# Designing a minibinder against a Rozella allomycis protein

The target is the 4'-phosphopantetheinyl transferase superfamily domain-containing protein from Rozella allomycis.

Target sequence: MNLKPIMKIPVTEGLVDLAMLLGIGTDLLCLRRFFDICQRRGADRVARKILSEREFAEYLKKGKDGWRYLASRFSVKEAAYKAMYPDKILELKMVSYVIGSAKPQIFVKGINNIYRFHASVSHDADMLSSFVVVEKDTTNDVQ

Starting binder sequence: GLSEEEKERRAERLQEARERHAREALEIARRAAGGSPEDLRRALEQLDEKARELAREGNEILES

All structures here are predicted, and every change in binding is computed from them rather than measured.

## Binder positions 18, 59 and 40

The first trial combines p.Arg18Met and p.Asn59Arg. Modelled with the target, this variant seems a far weaker binder than the starting design, which remains the baseline. Originally, binder Arg18 in helix 1 rests on target Thr26 and Leu28, while binder Asn59 in helix 2 meets target Asp124. The variant cannot be placed reliably, so contacts offer no explanation, and neither substitution can be blamed alone.

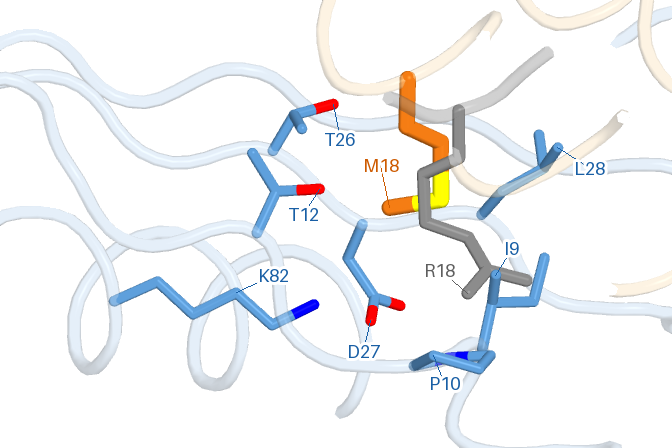
The p.Arg18Met site, with the old side chain gray, the new one orange, and target residues including Thr26, Leu28 and Lys82 blue. Here and below, any dashes link polar atoms that lie close in one sampled model; only those that persist from model to model count as bonds in the text.

Checked in silico, p.Leu40Met looks like an upgrade in binding. Binder Leu40 only grazes target His118 and Glu135, whereas methionine settles against Glu135. Its longer, more flexible side chain probably spans a gap that branched leucine cannot. The Met40 design becomes the baseline.

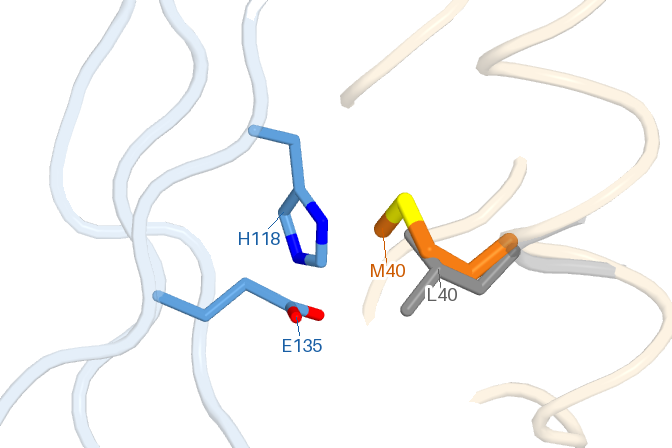
The p.Leu40Met substitution beside target His118 and Glu135.

## The strand surface around target Leu28 and Phe131

Bearing p.Leu54Ala, the binder is predicted to hold the target far less strongly. Binder Leu54 lies across target Leu28, Ser129 and Phe131, all on strands, and alanine hardly reaches them. Trimming the side chain to a methyl group presumably leaves this largely nonpolar patch poorly covered. Leu54 stays.

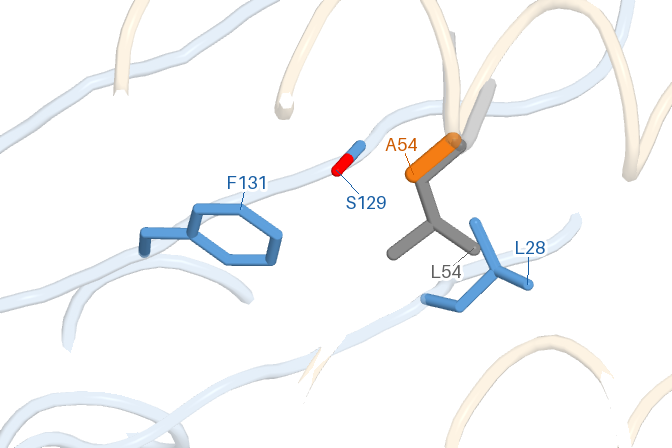
The p.Leu54Ala substitution with target Leu28, Ser129 and Phe131.

The next mutant, p.Leu54Phe, is computationally classed as strongly affinity-reducing. No dependable bound arrangement emerges to compare with the leucine contacts. Since phenylalanine is also hydrophobic, one inference is that the site selects for shape and has trouble housing a rigid ring. The baseline again keeps leucine.

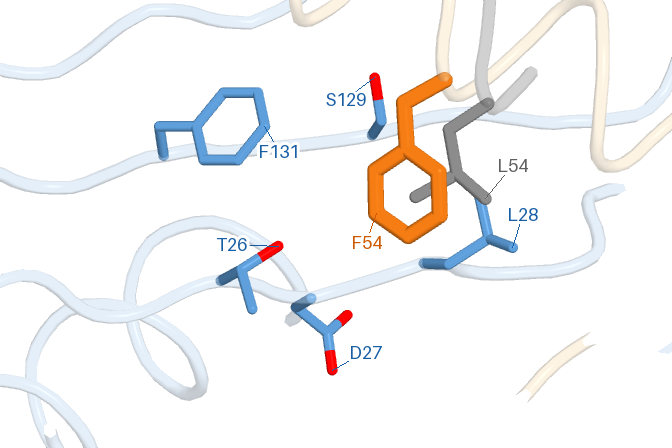
The p.Leu54Phe substitution among target Thr26, Leu28, Ser129 and Phe131.

## Helix 1 opposite target Thr26

The p.Ala22Tyr variant, modelled in the complex, appears to be a much stronger binder. Binder Ala22 contacts only target Thr26; tyrosine keeps that contact and extends to target Ile24. The broad ring likely buries strand surface that alanine leaves open. Tyr22 joins Met40 in the baseline.

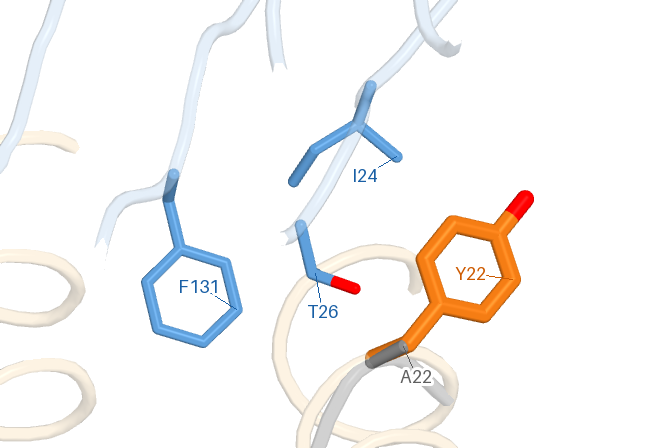
The p.Ala22Tyr substitution near target Ile24, Thr26 and Phe131.

Tested alone in silico, p.Arg18Met looks like a major downgrade. In the current baseline, binder Arg18 hydrogen-bonds to target Thr26 and lies along Thr26, Asp27 and Leu28, although it sits near the like charge of target Lys82. Methionine retains only the Leu28 contact. The binder also shifts, parting its Leu14 from target Leu28 and its Asn59 from target Asp124. Losing the polar end of the side chain may cost more than relieving the repulsion gains, and the substitution is dropped.

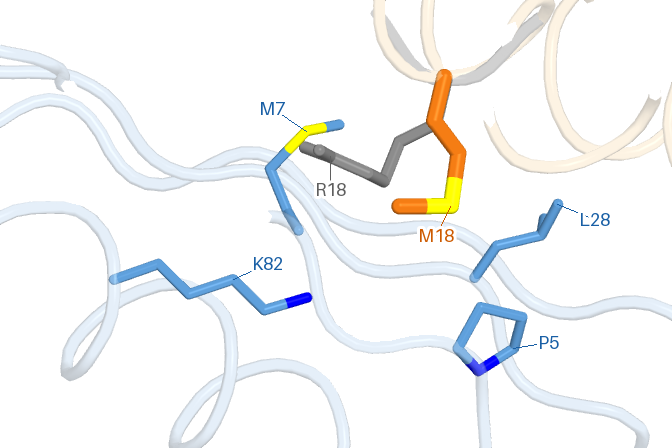
The p.Arg18Met substitution near target Leu28 and Lys82, with the old binder laid onto the new pose.

## Helix 2 opposite target Asp124 and Phe131

With p.Ala55Arg and p.Arg56Gly together, the binder is expected to bind much less tightly. Binder Arg55 keeps alanine's contacts with target His123 and Asp124, reaches Met127 and hydrogen-bonds to Ser122, while binder Gly56 gives up a faint contact with Asp124. Elsewhere, binder Leu47 meets target Ile24, and binder Asn59 trades packing against target Asp124 for a hydrogen bond to its backbone. These contacts do not explain the loss. Glycine may destabilize the helix, but its effect is not isolated, and neither substitution is kept.

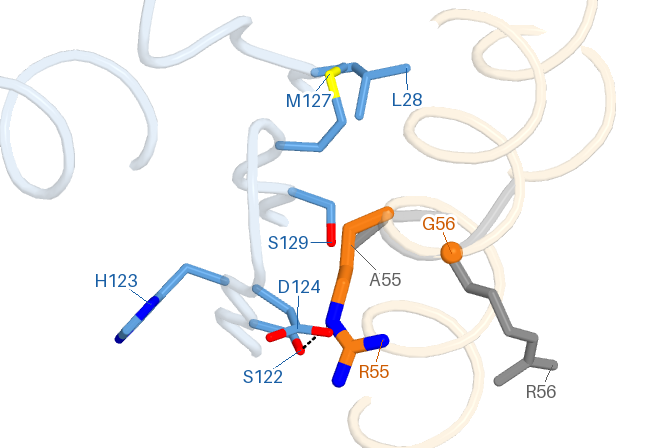
The p.Ala55Arg and p.Arg56Gly substitutions with target Ser122, His123, Asp124 and Met127.

For p.Arg56Glu, the predicted classification is affinity-neutral. Glutamate lies against target Asp124, which arginine only brushes. Binder Asn59 gains a hydrogen bond to that aspartate but leaves target Met127, and binder Ala55 loses touch with the aspartate. Tolerance of a charge reversal suggests that the positive charge at position 56 contributes little. The baseline is unchanged.

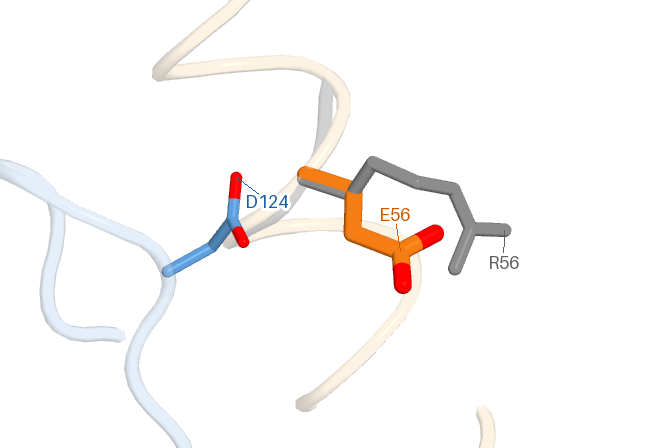
The p.Arg56Glu substitution beside target Asp124.

Modelled with the target, the p.Lys50Arg variant seems no different as a binder. Both side chains lean on target Phe131, probably because each offers a long hydrocarbon stem to the ring. Binder Asn59 loses its contact with target Met127 at no evident cost. Lys50 is retained.

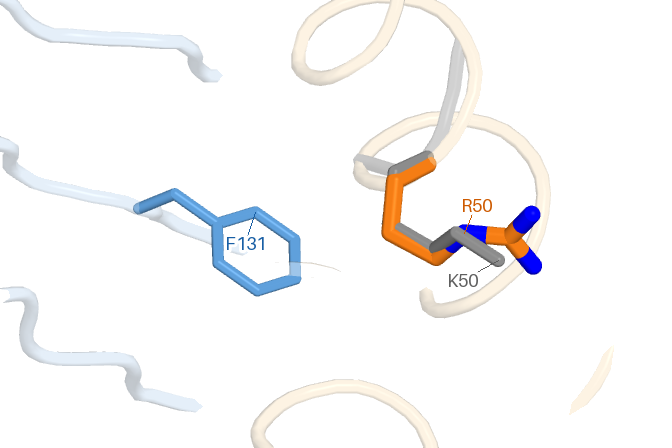
The p.Lys50Arg substitution beside target Phe131.

## Binder positions 18 and 47

In silico, p.Arg18Phe looks like a steep downgrade. The ring covers target Thr26, Asp27 and Leu28 as arginine does, but cannot make the hydrogen bond to Thr26, and binder Leu14 again leaves target Leu28. Taken with the methionine result, this suggests that nonpolar packing alone is insufficient at position 18. Phenylalanine is not adopted.

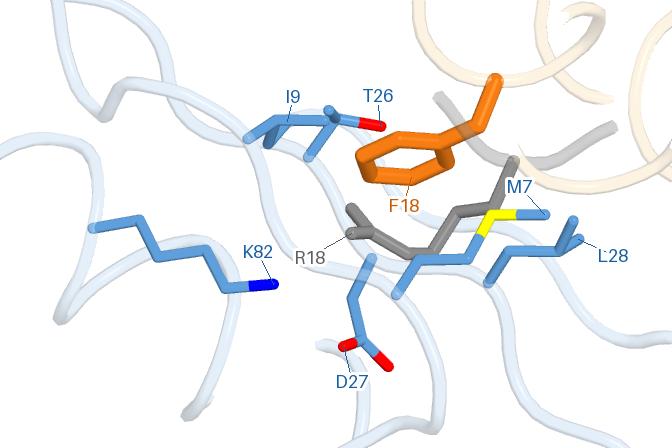
The p.Arg18Phe substitution among target Thr26, Asp27, Leu28 and Lys82.

Carrying p.Leu47His, the binder is predicted to bind far more weakly. Leucine and histidine both merely skim target Ile24, Ser120, Phe131 and Val133. Binder Leu14 and Leu44 even gain contacts, with target Met127 and Val133 respectively, so the contacts leave the result unexplained. A polar ring may be costly to shield from water in such nonpolar surroundings. The baseline stands.

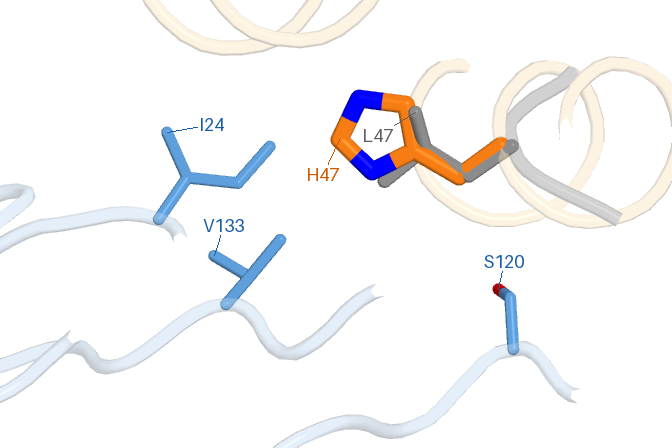
The p.Leu47His substitution with target Ile24, Ser120 and Val133.

The p.Arg18Glu mutant is classed by computation as affinity-enhancing. Glutamate stays against target Thr26 and Asp27 and forms a salt bridge with target Lys82, turning a repulsion into an attraction. That apparently outweighs the nearby negative charge of Asp27, the lost Thr26 hydrogen bond, and the withdrawal of binder positions 14 and 18 from target Leu28. Methionine and phenylalanine also remove the positive charge, but offer the lysine no partner. Glu18 enters the baseline.

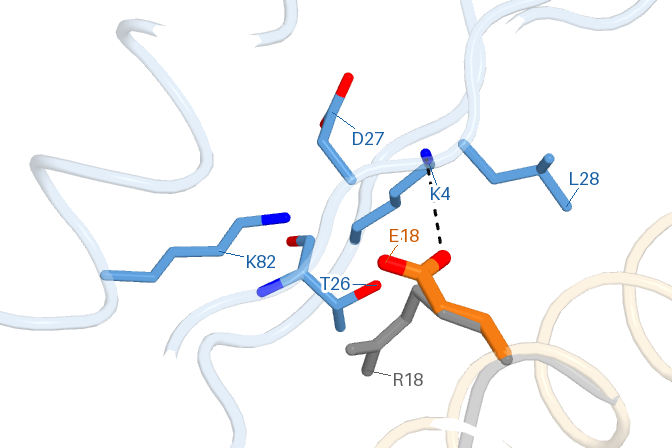
The p.Arg18Glu substitution near target Thr26, Asp27 and Lys82, with the old binder superimposed on the new pose.

## Helix 2 positions 59 and 50

The p.Asn59Arg variant seems about as strong a binder as the baseline in the modelled complex. Binder Asn59 touches target Asp124 and Met127; arginine instead lies against Asp124 and the loop residue Ala125, forming a salt bridge with the aspartate. Binder Leu14 and Leu47 also pick up target Leu28 and Ile24, respectively. The new ion pair may only repay the cost of ordering and desolvating a long side chain. Asn59 stays.

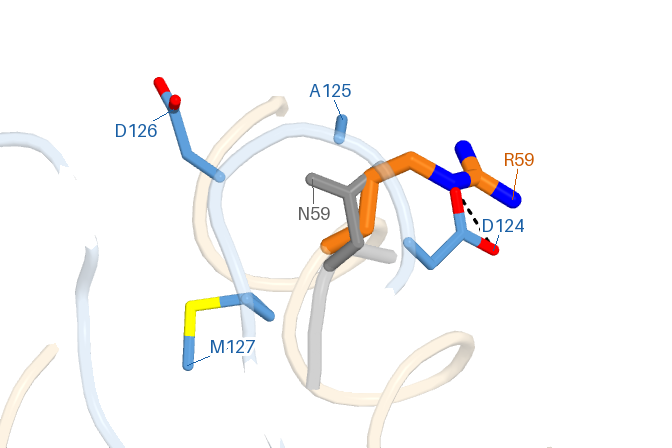
The p.Asn59Arg substitution with target Asp124, Ala125, Asp126 and Met127.

Checked in silico again, now alongside Glu18, p.Lys50Arg looks like a wash. The contact with target Phe131 persists, and binder Leu14 regains target Leu28. Lysine and arginine thus appear interchangeable in both backgrounds, and the baseline keeps lysine.

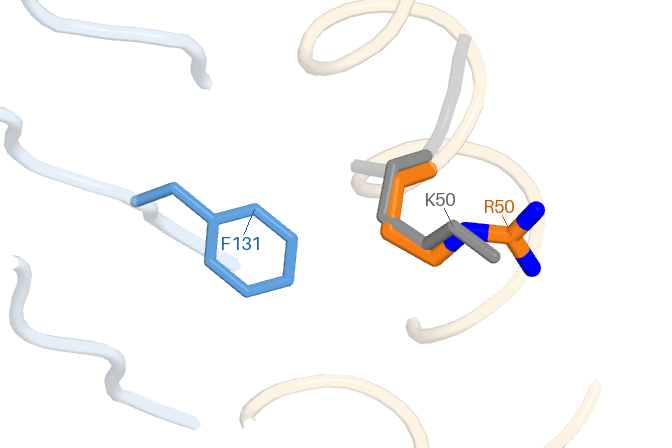
The p.Lys50Arg substitution and target Phe131.

## The surface around target Val133

With p.Ala29Val and p.Leu47Ile, the binder is predicted to bind more strongly. Binder position 29 exchanges target Leu21 for Val133, while binder Ile47 sits against target Phe131, which leucine only skims. Binder Leu14 also returns to target Leu28. The two beta-branched side chains plausibly fit this hydrophobic surface more closely, although their contributions cannot be separated. Both are carried forward.

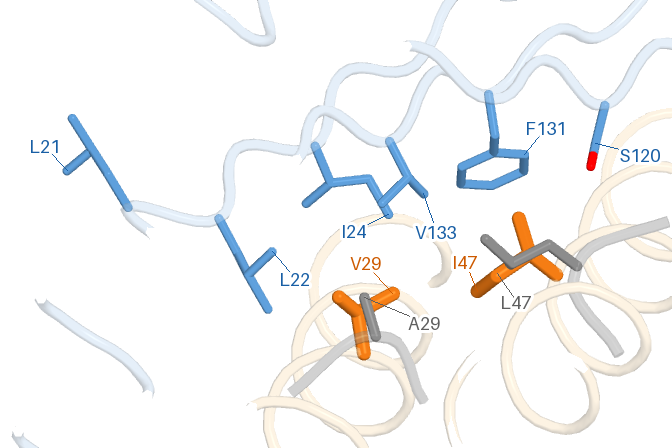
The p.Ala29Val and p.Leu47Ile substitutions among target Leu21, Ile24, Phe131 and Val133.

## The binder loop and the target-facing side of helix 2

The double mutant p.Gly34Arg with p.Leu54Arg is computed to be strongly affinity-reducing. In the binder loop, Gly34 grazes target Asp17, and arginine finds no lasting partner. Binder Arg54 keeps leucine's neighbours and adds hydrogen bonds to target Thr26 and Ser129 and to the backbone of Asp27 and Ser130. Binder Ala55 gains target Met127, but binder Leu14 and Glu18 lose target Leu28 and Asp27, respectively. Burying a charge at position 54 may cost more than these bonds return, though the loop substitution could also contribute. Both are discarded.

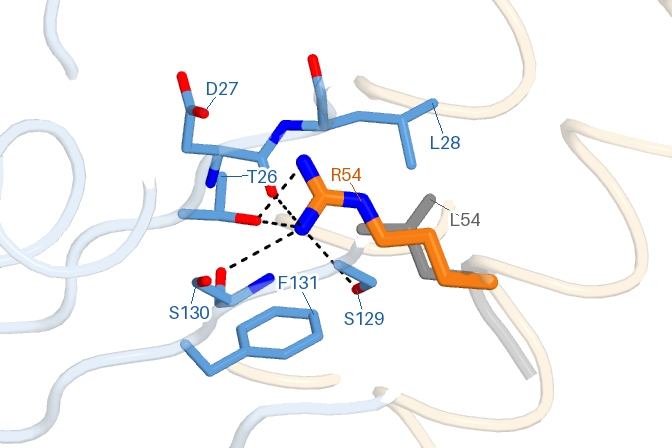
The p.Leu54Arg substitution with target Thr26, Asp27, Leu28, Ser129, Ser130 and Phe131.

The p.Ala51Leu variant, modelled on the target, is seemingly a much weaker binder. Leucine preserves alanine's contacts with target Ser120 and Phe131 and its backbone hydrogen bond to Ser129, and also presses against Ser129 and Ser130. Binder Glu18, Val29 and Met40 gain contacts, but binder Lys50 and Leu54 come away from target Phe131, and binder Leu44 from target Val133. The extra bulk probably props helix 2 off the strands. Ala51 remains.

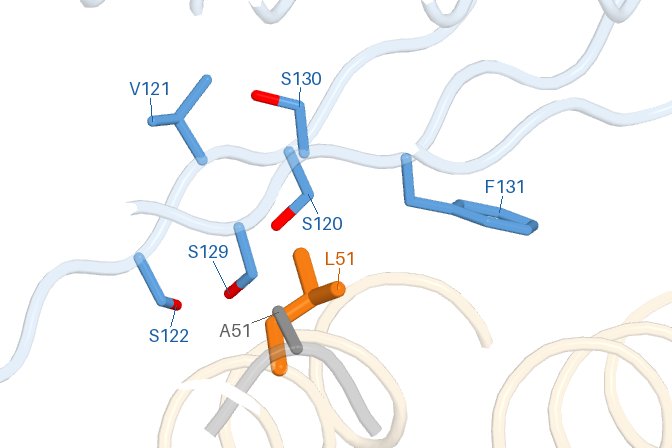
The p.Ala51Leu substitution among target Ser120, Ser129, Ser130 and Phe131.

Evaluated in silico, p.Gly58Ile looks like a severe downgrade. Binder Gly58 makes only glancing contact with target Met127, and the variant yields no trustworthy placement from which to read new contacts. There may simply be too little room for a branched side chain. The baseline keeps glycine.

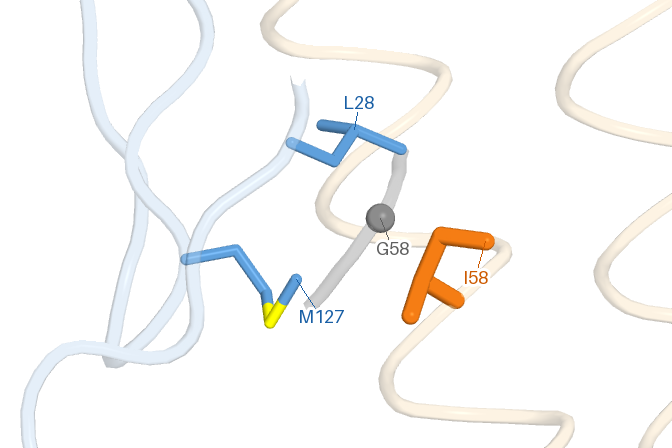
The p.Gly58Ile substitution near target Leu28 and Met127.

## The interface as a whole

The best design carries p.Arg18Glu, p.Ala22Tyr, p.Ala29Val, p.Leu40Met and p.Leu47Ile. It is predicted to bind far more strongly than the starting design, and its interface is modelled with confidence.

Final binder sequence: GLSEEEKERRAERLQEAEERHYREALEIVRRAAGGSPEDMRRALEQIDEKARELAREGNEILES

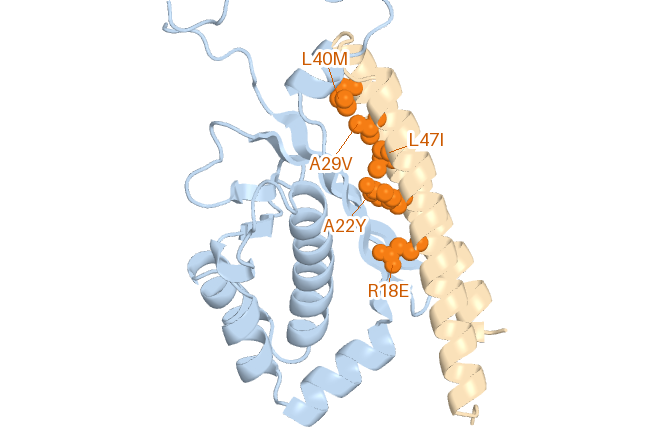
The final complex, with the target pale blue, the binder pale orange, and side chains that differ from the start as orange spheres.

The predictions favor closely fitted nonpolar side chains over the target's strands. Binder Leu54 covers target Leu28, Ser129 and Phe131, aromatic Tyr22 spans target Ile24 and Thr26, and flexible Met40 reaches target Glu135. Binder Val29 and Ile47, favored as a pair, meet target Val133 and Phe131. At binder position 18, the preferred residue is a glutamate that pairs with target Lys82. Binder Asp48 hydrogen-bonds to target Ser120, though no trial tests its importance.

The predictions also favor keeping binder positions 51 and 58 small, while the single substitutions at 50, 56 and 59 make little difference. They argue against nonpolar residues at 18, histidine at 47, a much smaller or aromatic residue at 54, and the pairs Arg34 with Arg54 and Arg55 with Gly56. Added contacts alone are a poor guide to predicted affinity, because each side chain must also suit the space and charge around it.